Side-chain substitutions in a minibinder against Holliday junction resolvase

Target, Holliday junction resolvase: MNTLEFKLNLRPQAHQSFKIGRGGIKYKPKKIVDYQNYLRTLVGEQLPNNFVIIPAGTPIIVEYIEYSYAYLKSTPKKRRVPNMPKVTKPDLQDNLNKAFFDALEGLLYEQDQNIVEIKNMSKFYSDSDYIKVKFVY

Starting binder, 82 residues: QESRELRRLRREAERLVRELRRMRRERPELSDRKSEQWFRMIETYSSLAEEAETDEARIRLVRKLIYAAETLRRHMRELEAQ

Structure prediction before any mutation:
């Protein structure tokens, strides 16, 4: 059994669909490309030296993934509870997860379909922007 | 502005990768599943280092590349000795 845990100090971003440019050519928005590149760099820096990419066919369990956003300035101090639920966009399941796990395909695992279970996923406010995640395989 | 440490590490990485590519080309029987996994990690860390925005990140990623390359070289030499 192998485990990988990451704390990634960046503001979580949602998936953005390809846009159609002139001539019908599909392209990814620069904002999501930059986000996913930075995300890959942060993960790569934290990989163990003996890590090799998880091959196709190996089941991966995500024990948890947490998307934290710094409290809004407008949030009153009395409402700033630890891990305050974020009940606004972006959507957790289809948008945040897709952007995150798509970015790690080819770096951490060969195919995102290696992921067979996500036990806990959450989106909240706290003192800082980050993503925390644990993989078991 | 690339630091002297990063420049030194990149030259070391380049020498290692050239040696490994030569070994793979000259001795294709030394290419097994483990070798392919380490070649992939070398390519991954090289690509990430090119995309990194700070010298600190580039240095860490090139050091990981060098570790992977040294590990692969050791593995290929063990296969050669069998």
């Amino acid at each position: 059994m192998n485990t990988l845990e990451f704390k990634l100090n960046l503001r979580p971003q949602a998936h953005q669909s390809f846009k159609i440019g002139r001539g019908g050519i599909k392209y990814k928005p620069k904002k999501i490309v930059d986000y996913q590149n930075y995300l890959r760099t942060l993960v790569g820096e934290q990989l163990p030296n003996n890590f090799v990419i998880i091959p196709a066919g190996t089941p991966i369990i995500v024990e948890y993934i947490e998307y934290s956003y710094a409290y809004l300035k407008s949030t009153p101090k009395k409402r700033r509870v630890p891990n305050m639920p974020k009940v606004t966009k972006p959507d957790l399941q289809d948008n945040l997860n897709k952007a995150f796990f798509d970015a790690l395909e080819g770096l951490l695992y060969e195919q995102d379909q290696n992921i067979v279970e996500i036990k806990n996923m959450s989106k909240f406010y706290s003192d800082s922007d980050y993503i925390k995640v644990k993989f078991v395989y | 502005q690339e630091s002297r440490e990063l420049r030194r590490l990149r030259r070391e990485a380049e020498r290692l990768v050239r040696e490994l590519r030569r070994m793979r080309r000259e001795r294709p029987e030394l290419s097994d599943r483990k070798s392919e996994q380490w070649f992939r990690m070398i390519e991954t860390y090289s690509s990430l280092a090119e995309e990194a925005e700070t010298d600190e990140a580039r240095i860490r990623l090139v050091r990981k590349l060098i570790y992977a390359a040294e590990t692969l070289r050791r593995h290929m030499r063990e296969l050669e000795a069998q």

The site comprises a target helix from Asn37 to Gln46, the following loop through Phe51, Val52 and Ile53, and a second loop around Leu107. Binder helix 2 lays Trp38, Met41 and Tyr45 along the first loop, while helix 3 brings Arg60, Leu61 and Lys64 to target Glu45.

Every effect on binding described here is computed from a predicted structure of the interface, and neither structures nor outcomes are measured. Each trial makes substitutions in the best binder so far, the parent sequence, and is compared with it.

1. With lysine in place of Arg40, phenylalanine in place of Tyr45 and asparagine in place of Ala52, predicted affinity decreases sharply. In the parent, binder Arg40 forms a salt bridge with target Glu110, Tyr45 rests on target Leu47, and Ala52 grazes target Thr41. The variant cannot be placed reliably, so its contacts offer no explanation.

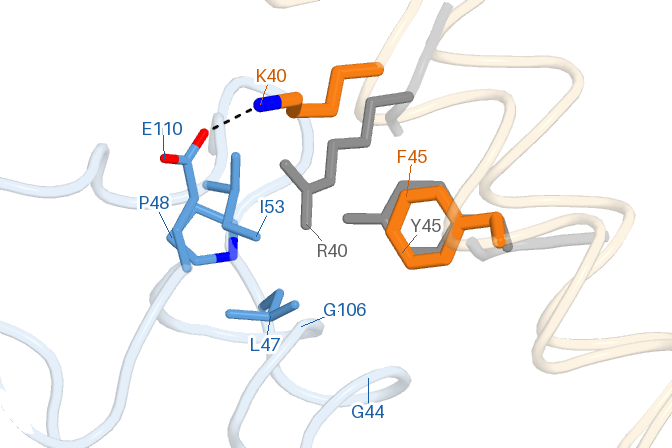
Lysine in place of binder Arg40 and phenylalanine in place of Tyr45, near target Leu47, Ile53 and Glu110, with old side chains gray, new ones orange and target residues blue. These views use one predicted model apiece and draw its polar contacts as dashes; some don't hold up in repeat predictions, and the text doesn't count them.

2. Lysine in place of Arg40 and glutamine in place of Met41 decrease predicted affinity. The lysine loses the salt bridge to target Glu110. Glutamine hydrogen-bonds to the backbone of target Phe51 and Ile53 but gives up methionine's packing against Ile53. The new bonds may not repay the cost of taking an amide out of water.

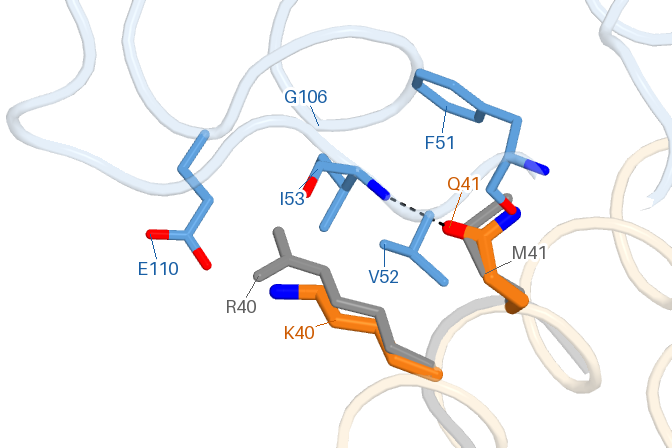
Glutamine in place of binder Met41 and lysine in place of Arg40, beside target Phe51, Val52, Ile53 and Glu110.

3. Threonine in place of Asp32 and methionine in place of Phe39 lower predicted affinity. Neither position holds a steady contact with the target before or after, so the interface does not explain the loss.

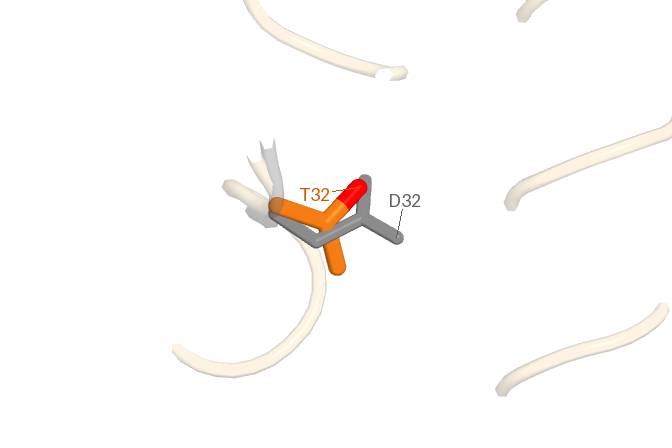
Threonine in place of binder Asp32, with no target residue close enough to show.

4. With glycine in place of Ala52, glutamine in place of Ala57 and methionine in place of Leu61, predicted affinity falls steeply. Gln57 gains a hydrogen bond to target Glu45, and Met61 keeps leucine's partners. However, position 52 no longer brushes target Thr41, and binder Tyr45 leaves target Leu47. Flexible glycine or the longer side chains may shift how the helices sit.

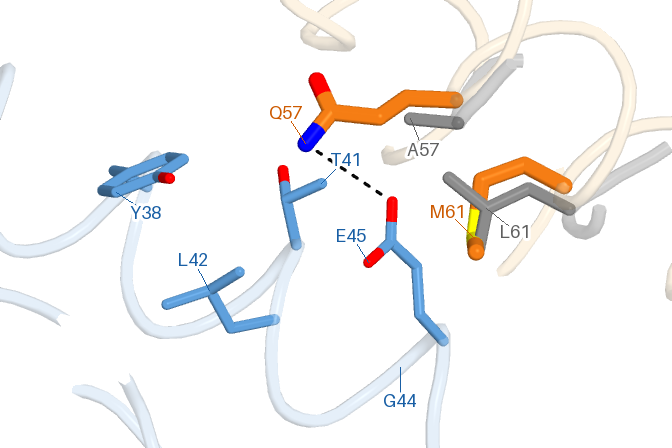
Methionine in place of binder Leu61 and glutamine in place of Ala57, near target Thr41, Gly44 and Glu45.

5. Glutamate in place of Gln37, histidine in place of Glu51 and tyrosine in place of Leu61 greatly decrease predicted affinity. No dependable binding geometry emerges. Leu61 lies against target Gly44 and Glu45, and since glycine lets helices approach closely, a tyrosine ring may be too bulky there.

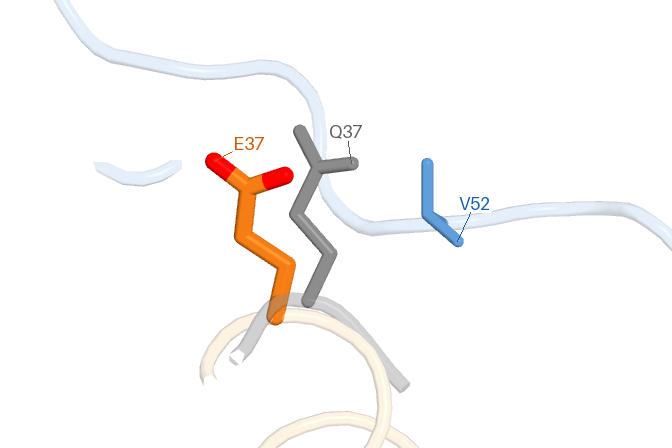
Glutamate in place of binder Gln37, overlaid on the parent's pose beside target Val52.

6. This trial puts alanine in place of Gln37, asparagine in place of Leu61 and histidine in place of Lys64, and predicted affinity drops sharply. The variant's position is uncertain. In the parent, Lys64 hydrogen-bonds to target Asn49 and the backbone of target Leu47. Histidine probably cannot reach both, and asparagine lacks leucine's nonpolar surface.

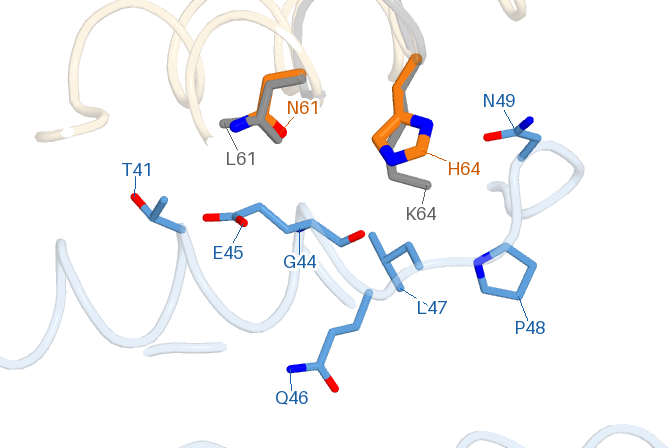
Histidine in place of binder Lys64 and asparagine in place of Leu61, overlaid near target Gly44, Glu45, Leu47 and Asn49.

7. With alanine in place of Gln37, isoleucine in place of Thr44 and methionine in place of Ala57, predicted affinity increases. Ala37 still meets target Val52. Where the old residues made only glancing contact, Ile44 packs against target Ile53 and Leu107, and Met57 against target Thr41 and Glu45. Binder Leu48 also gains target Thr41. Added nonpolar packing is the likely cause, though no substitution is isolated. All three enter the parent sequence.

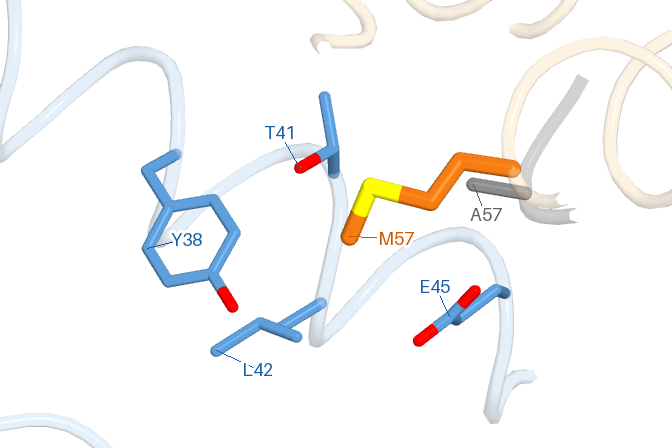
Methionine in place of binder Ala57, with target Tyr38, Thr41, Leu42 and Glu45.

8. Methionine in place of Ile44 and glycine in place of Lys64 bring a large decrease in predicted affinity. The complex is no longer modelled with confidence. Glycine has no side chain to bond with target Leu47 and Asn49 and may loosen helix 3, while methionine's fit against target Ile53 is unknown.

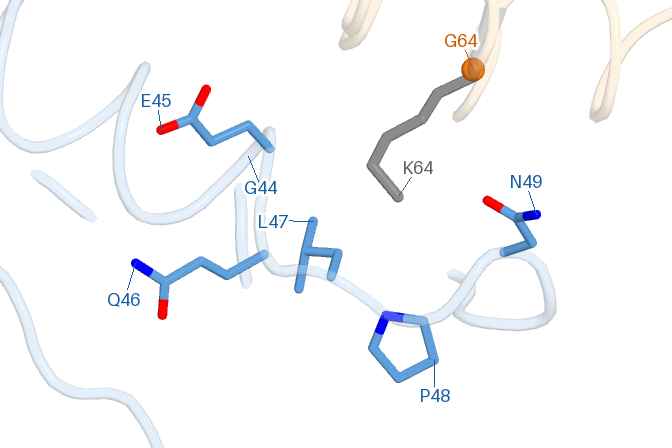
Glycine in place of binder Lys64, overlaid near target Glu45, Leu47 and Asn49.

9. Given aspartate in place of Glu51 and glutamate in place of Leu61, predicted affinity decreases greatly. No reliable placement is found. The shorter aspartate may miss the salt bridge that binder Glu51 makes with target Arg40, and Glu61 would put a like charge beside target Glu45.

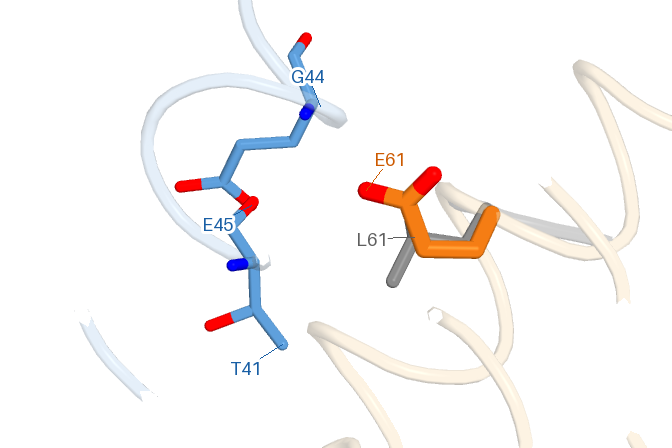
Glutamate in place of binder Leu61, overlaid near target Thr41, Gly44 and Glu45.

10. Lysine in place of Arg40 and isoleucine in place of Glu51 increase predicted affinity. The salt bridges from binder Arg40 to target Glu110 and from binder Glu51 to target Arg40 disappear. Lys40 only skims the target, whereas Ile51 settles against target Asn37 and Thr41, suggesting that this packing is worth more than the ion pairs. Both substitutions are carried forward.

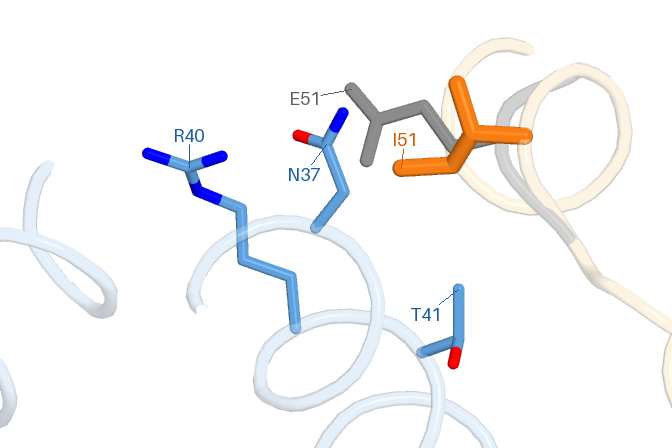
Isoleucine in place of binder Glu51, with target Asn37, Arg40 and Thr41.

11. With arginine in place of Lys40 and valine in place of Ile51, predicted affinity is essentially unchanged. Arginine recovers its contacts with target Ile53 and Glu110, while the smaller valine keeps target Asn37 but loses Thr41. The effects may cancel, or both may be small. The parent sequence stays.

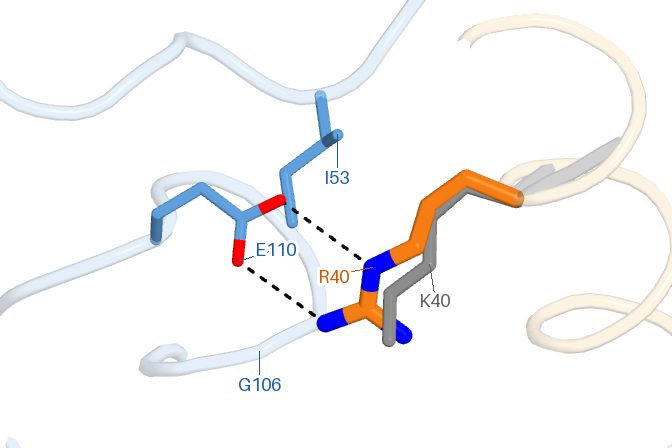
Arginine in place of binder Lys40, with target Ile53, Gly106 and Glu110.

12. Tyrosine in place of Leu48, serine in place of Ile51 and glutamate in place of Tyr67 lower predicted affinity steeply. The binding geometry is unresolved. Tyrosine may crowd target Arg40 and Thr41, serine offers less packing surface than isoleucine, and glutamate removes the ring that lay on target Asn49.

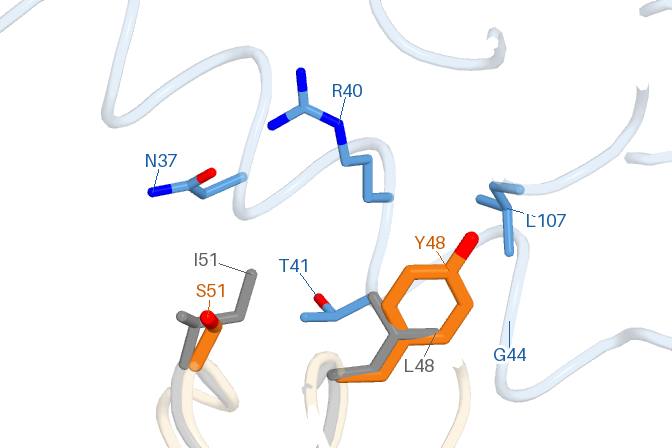
Tyrosine in place of binder Leu48 and serine in place of Ile51, overlaid near target Asn37, Arg40 and Thr41.

13. With glutamate in place of Ile44, phenylalanine in place of Arg60 and proline in place of Leu61, predicted affinity falls sharply. There is no trustworthy pose, and each substitution could contribute. Glutamate brings charge to nonpolar target Ile53 and Leu107, phenylalanine cannot form the salt bridge to target Glu45, and proline tends to break helices.

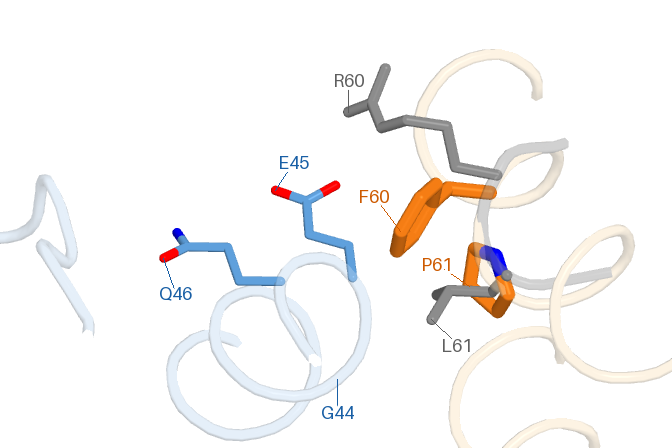
Phenylalanine in place of binder Arg60 and proline in place of Leu61, overlaid near target Gly44, Glu45 and Gln46.

14. Tyrosine in place of Glu53 and asparagine in place of Lys64 greatly reduce predicted affinity. The variant has no well-defined position. The parent's Glu53 lies against target Tyr38, where a ring may fit poorly, and asparagine is probably too short to copy lysine's hydrogen bonds.

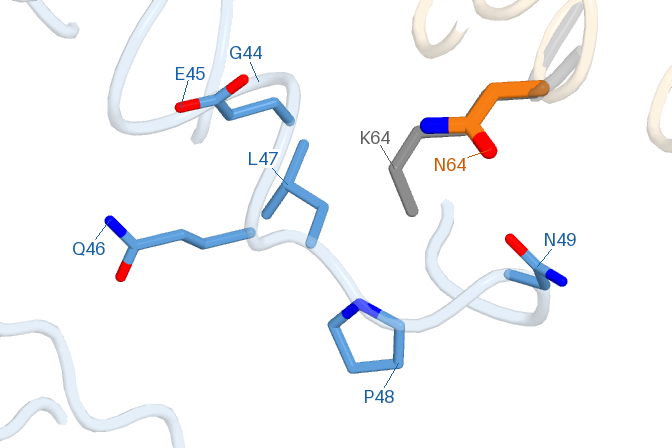
Asparagine in place of binder Lys64, overlaid near target Glu45, Leu47 and Asn49.

15. For aspartate in place of Leu48, leucine in place of Ile51 and asparagine in place of Met57, the decrease in predicted affinity is large. The new contacts cannot be assigned. All three parent residues touch target Thr41, and Met57 also covers target Tyr38, Leu42 and Glu45. Short polar side chains probably break up this cluster.

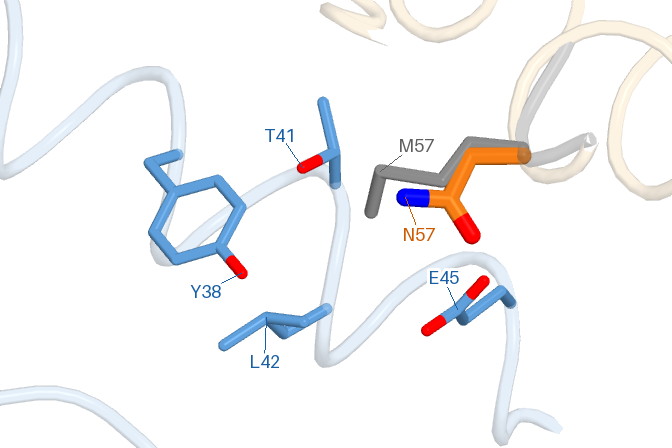
Asparagine in place of binder Met57, overlaid near target Tyr38, Thr41, Leu42 and Glu45.

16. With asparagine in place of Met41 and glutamate in place of Ile51, predicted affinity decreases steeply. Asn41 trades packing across target Phe51, Val52 and Ile53 for a hydrogen bond to the Phe51 backbone, and binder position 51 loses target Thr41. Binder Ile44 and Tyr45 also part from target Ile53 and Leu47, respectively. As in trial 2, backbone bonding seems a poor exchange for methionine's packing.

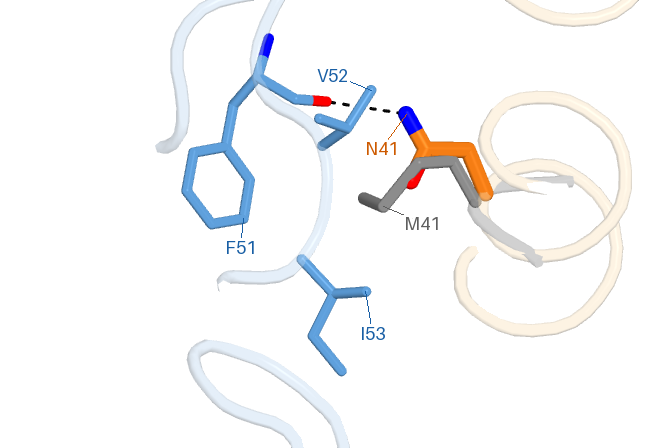
Asparagine in place of binder Met41, with target Phe51, Val52 and Ile53.

17. Asparagine in place of both Met41 and Lys64 sends predicted affinity far down. No credible arrangement is modelled. The two parent residues hold different parts of the target loop from Leu47 to Ile53, so shortening both plausibly releases it.

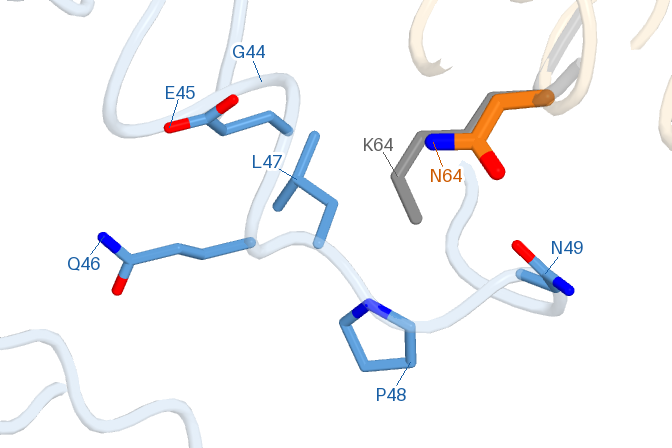
Asparagine in place of binder Lys64, overlaid beside target Gly44 through Asn49.

18. With leucine in place of Ile44 and asparagine in place of Lys64, predicted affinity again decreases sharply. The pose is uncertain. Leucine preserves the nonpolar character of position 44, which points to the loss of lysine as the likelier cause, although the altered branching may also matter.

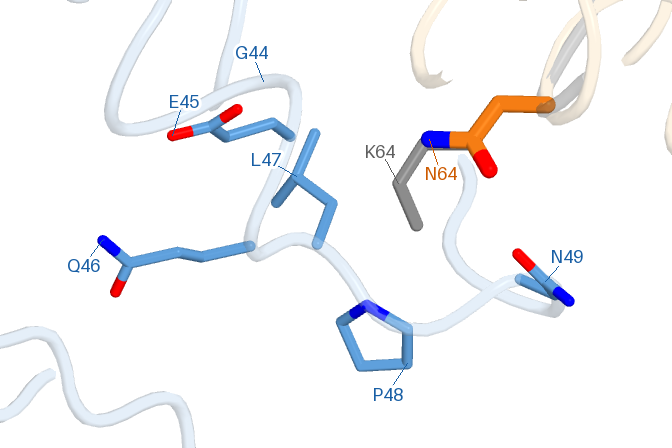
Asparagine in place of binder Lys64, overlaid near target Gly44, Leu47 and Asn49.

The best design is that of trial 10: QESRELRRLRREAERLVRELRRMRRERPELSDRKSEAWFKMIEIYSSLAEIAETDEMRIRLVRKLIYAAETLRRHMRELEAQ

It carries Ala37, Ile44 and Met57 from trial 7, and Lys40 and Ile51 from trial 10. Its predicted affinity is far above that of the start, and its interface is modelled with confidence.

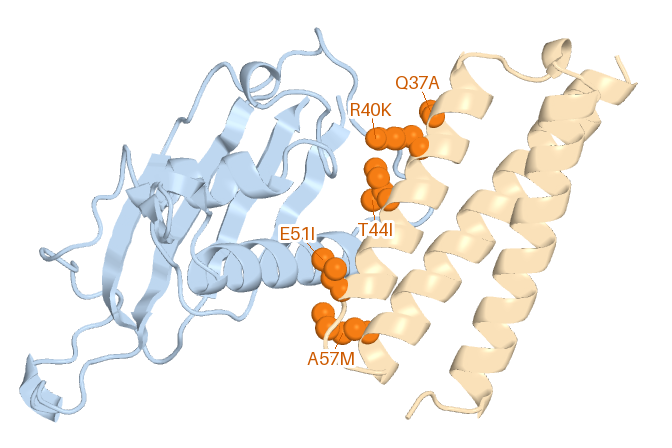
The final complex, with the target pale blue, the binder pale orange and side chains that differ from the start as orange spheres.

The predictions favor a binder that covers both the target's helix and its loops with nonpolar side chains. On the loops, they favor Met41 across target Phe51, Val52 and Ile53, and Ile44 against target Ile53 and Leu107, flanked by the binder's aromatic Trp38, Tyr45 and Tyr67. Alanine suffices at binder position 37. On the helix, they favor Leu48, Ile51 and Met57 around target Thr41, and Leu61 over target Gly44. The favored polar contacts come from long, positive side chains: Lys64 reaching target Asn49 and the Leu47 backbone, and Arg60 paired with target Glu45. The salt bridges to target Arg40 and Glu110 appear dispensable.

The predictions disfavor polar or charged replacements at binder positions 41, 44, 48, 51 and 57, even where a hydrogen bond is gained, and every variant that replaces Leu61 or Lys64 has much lower predicted affinity. Because the substitutions always come in groups, these preferences are inferences from recurring patterns, and they are best supported for Met41, Leu61 and Lys64.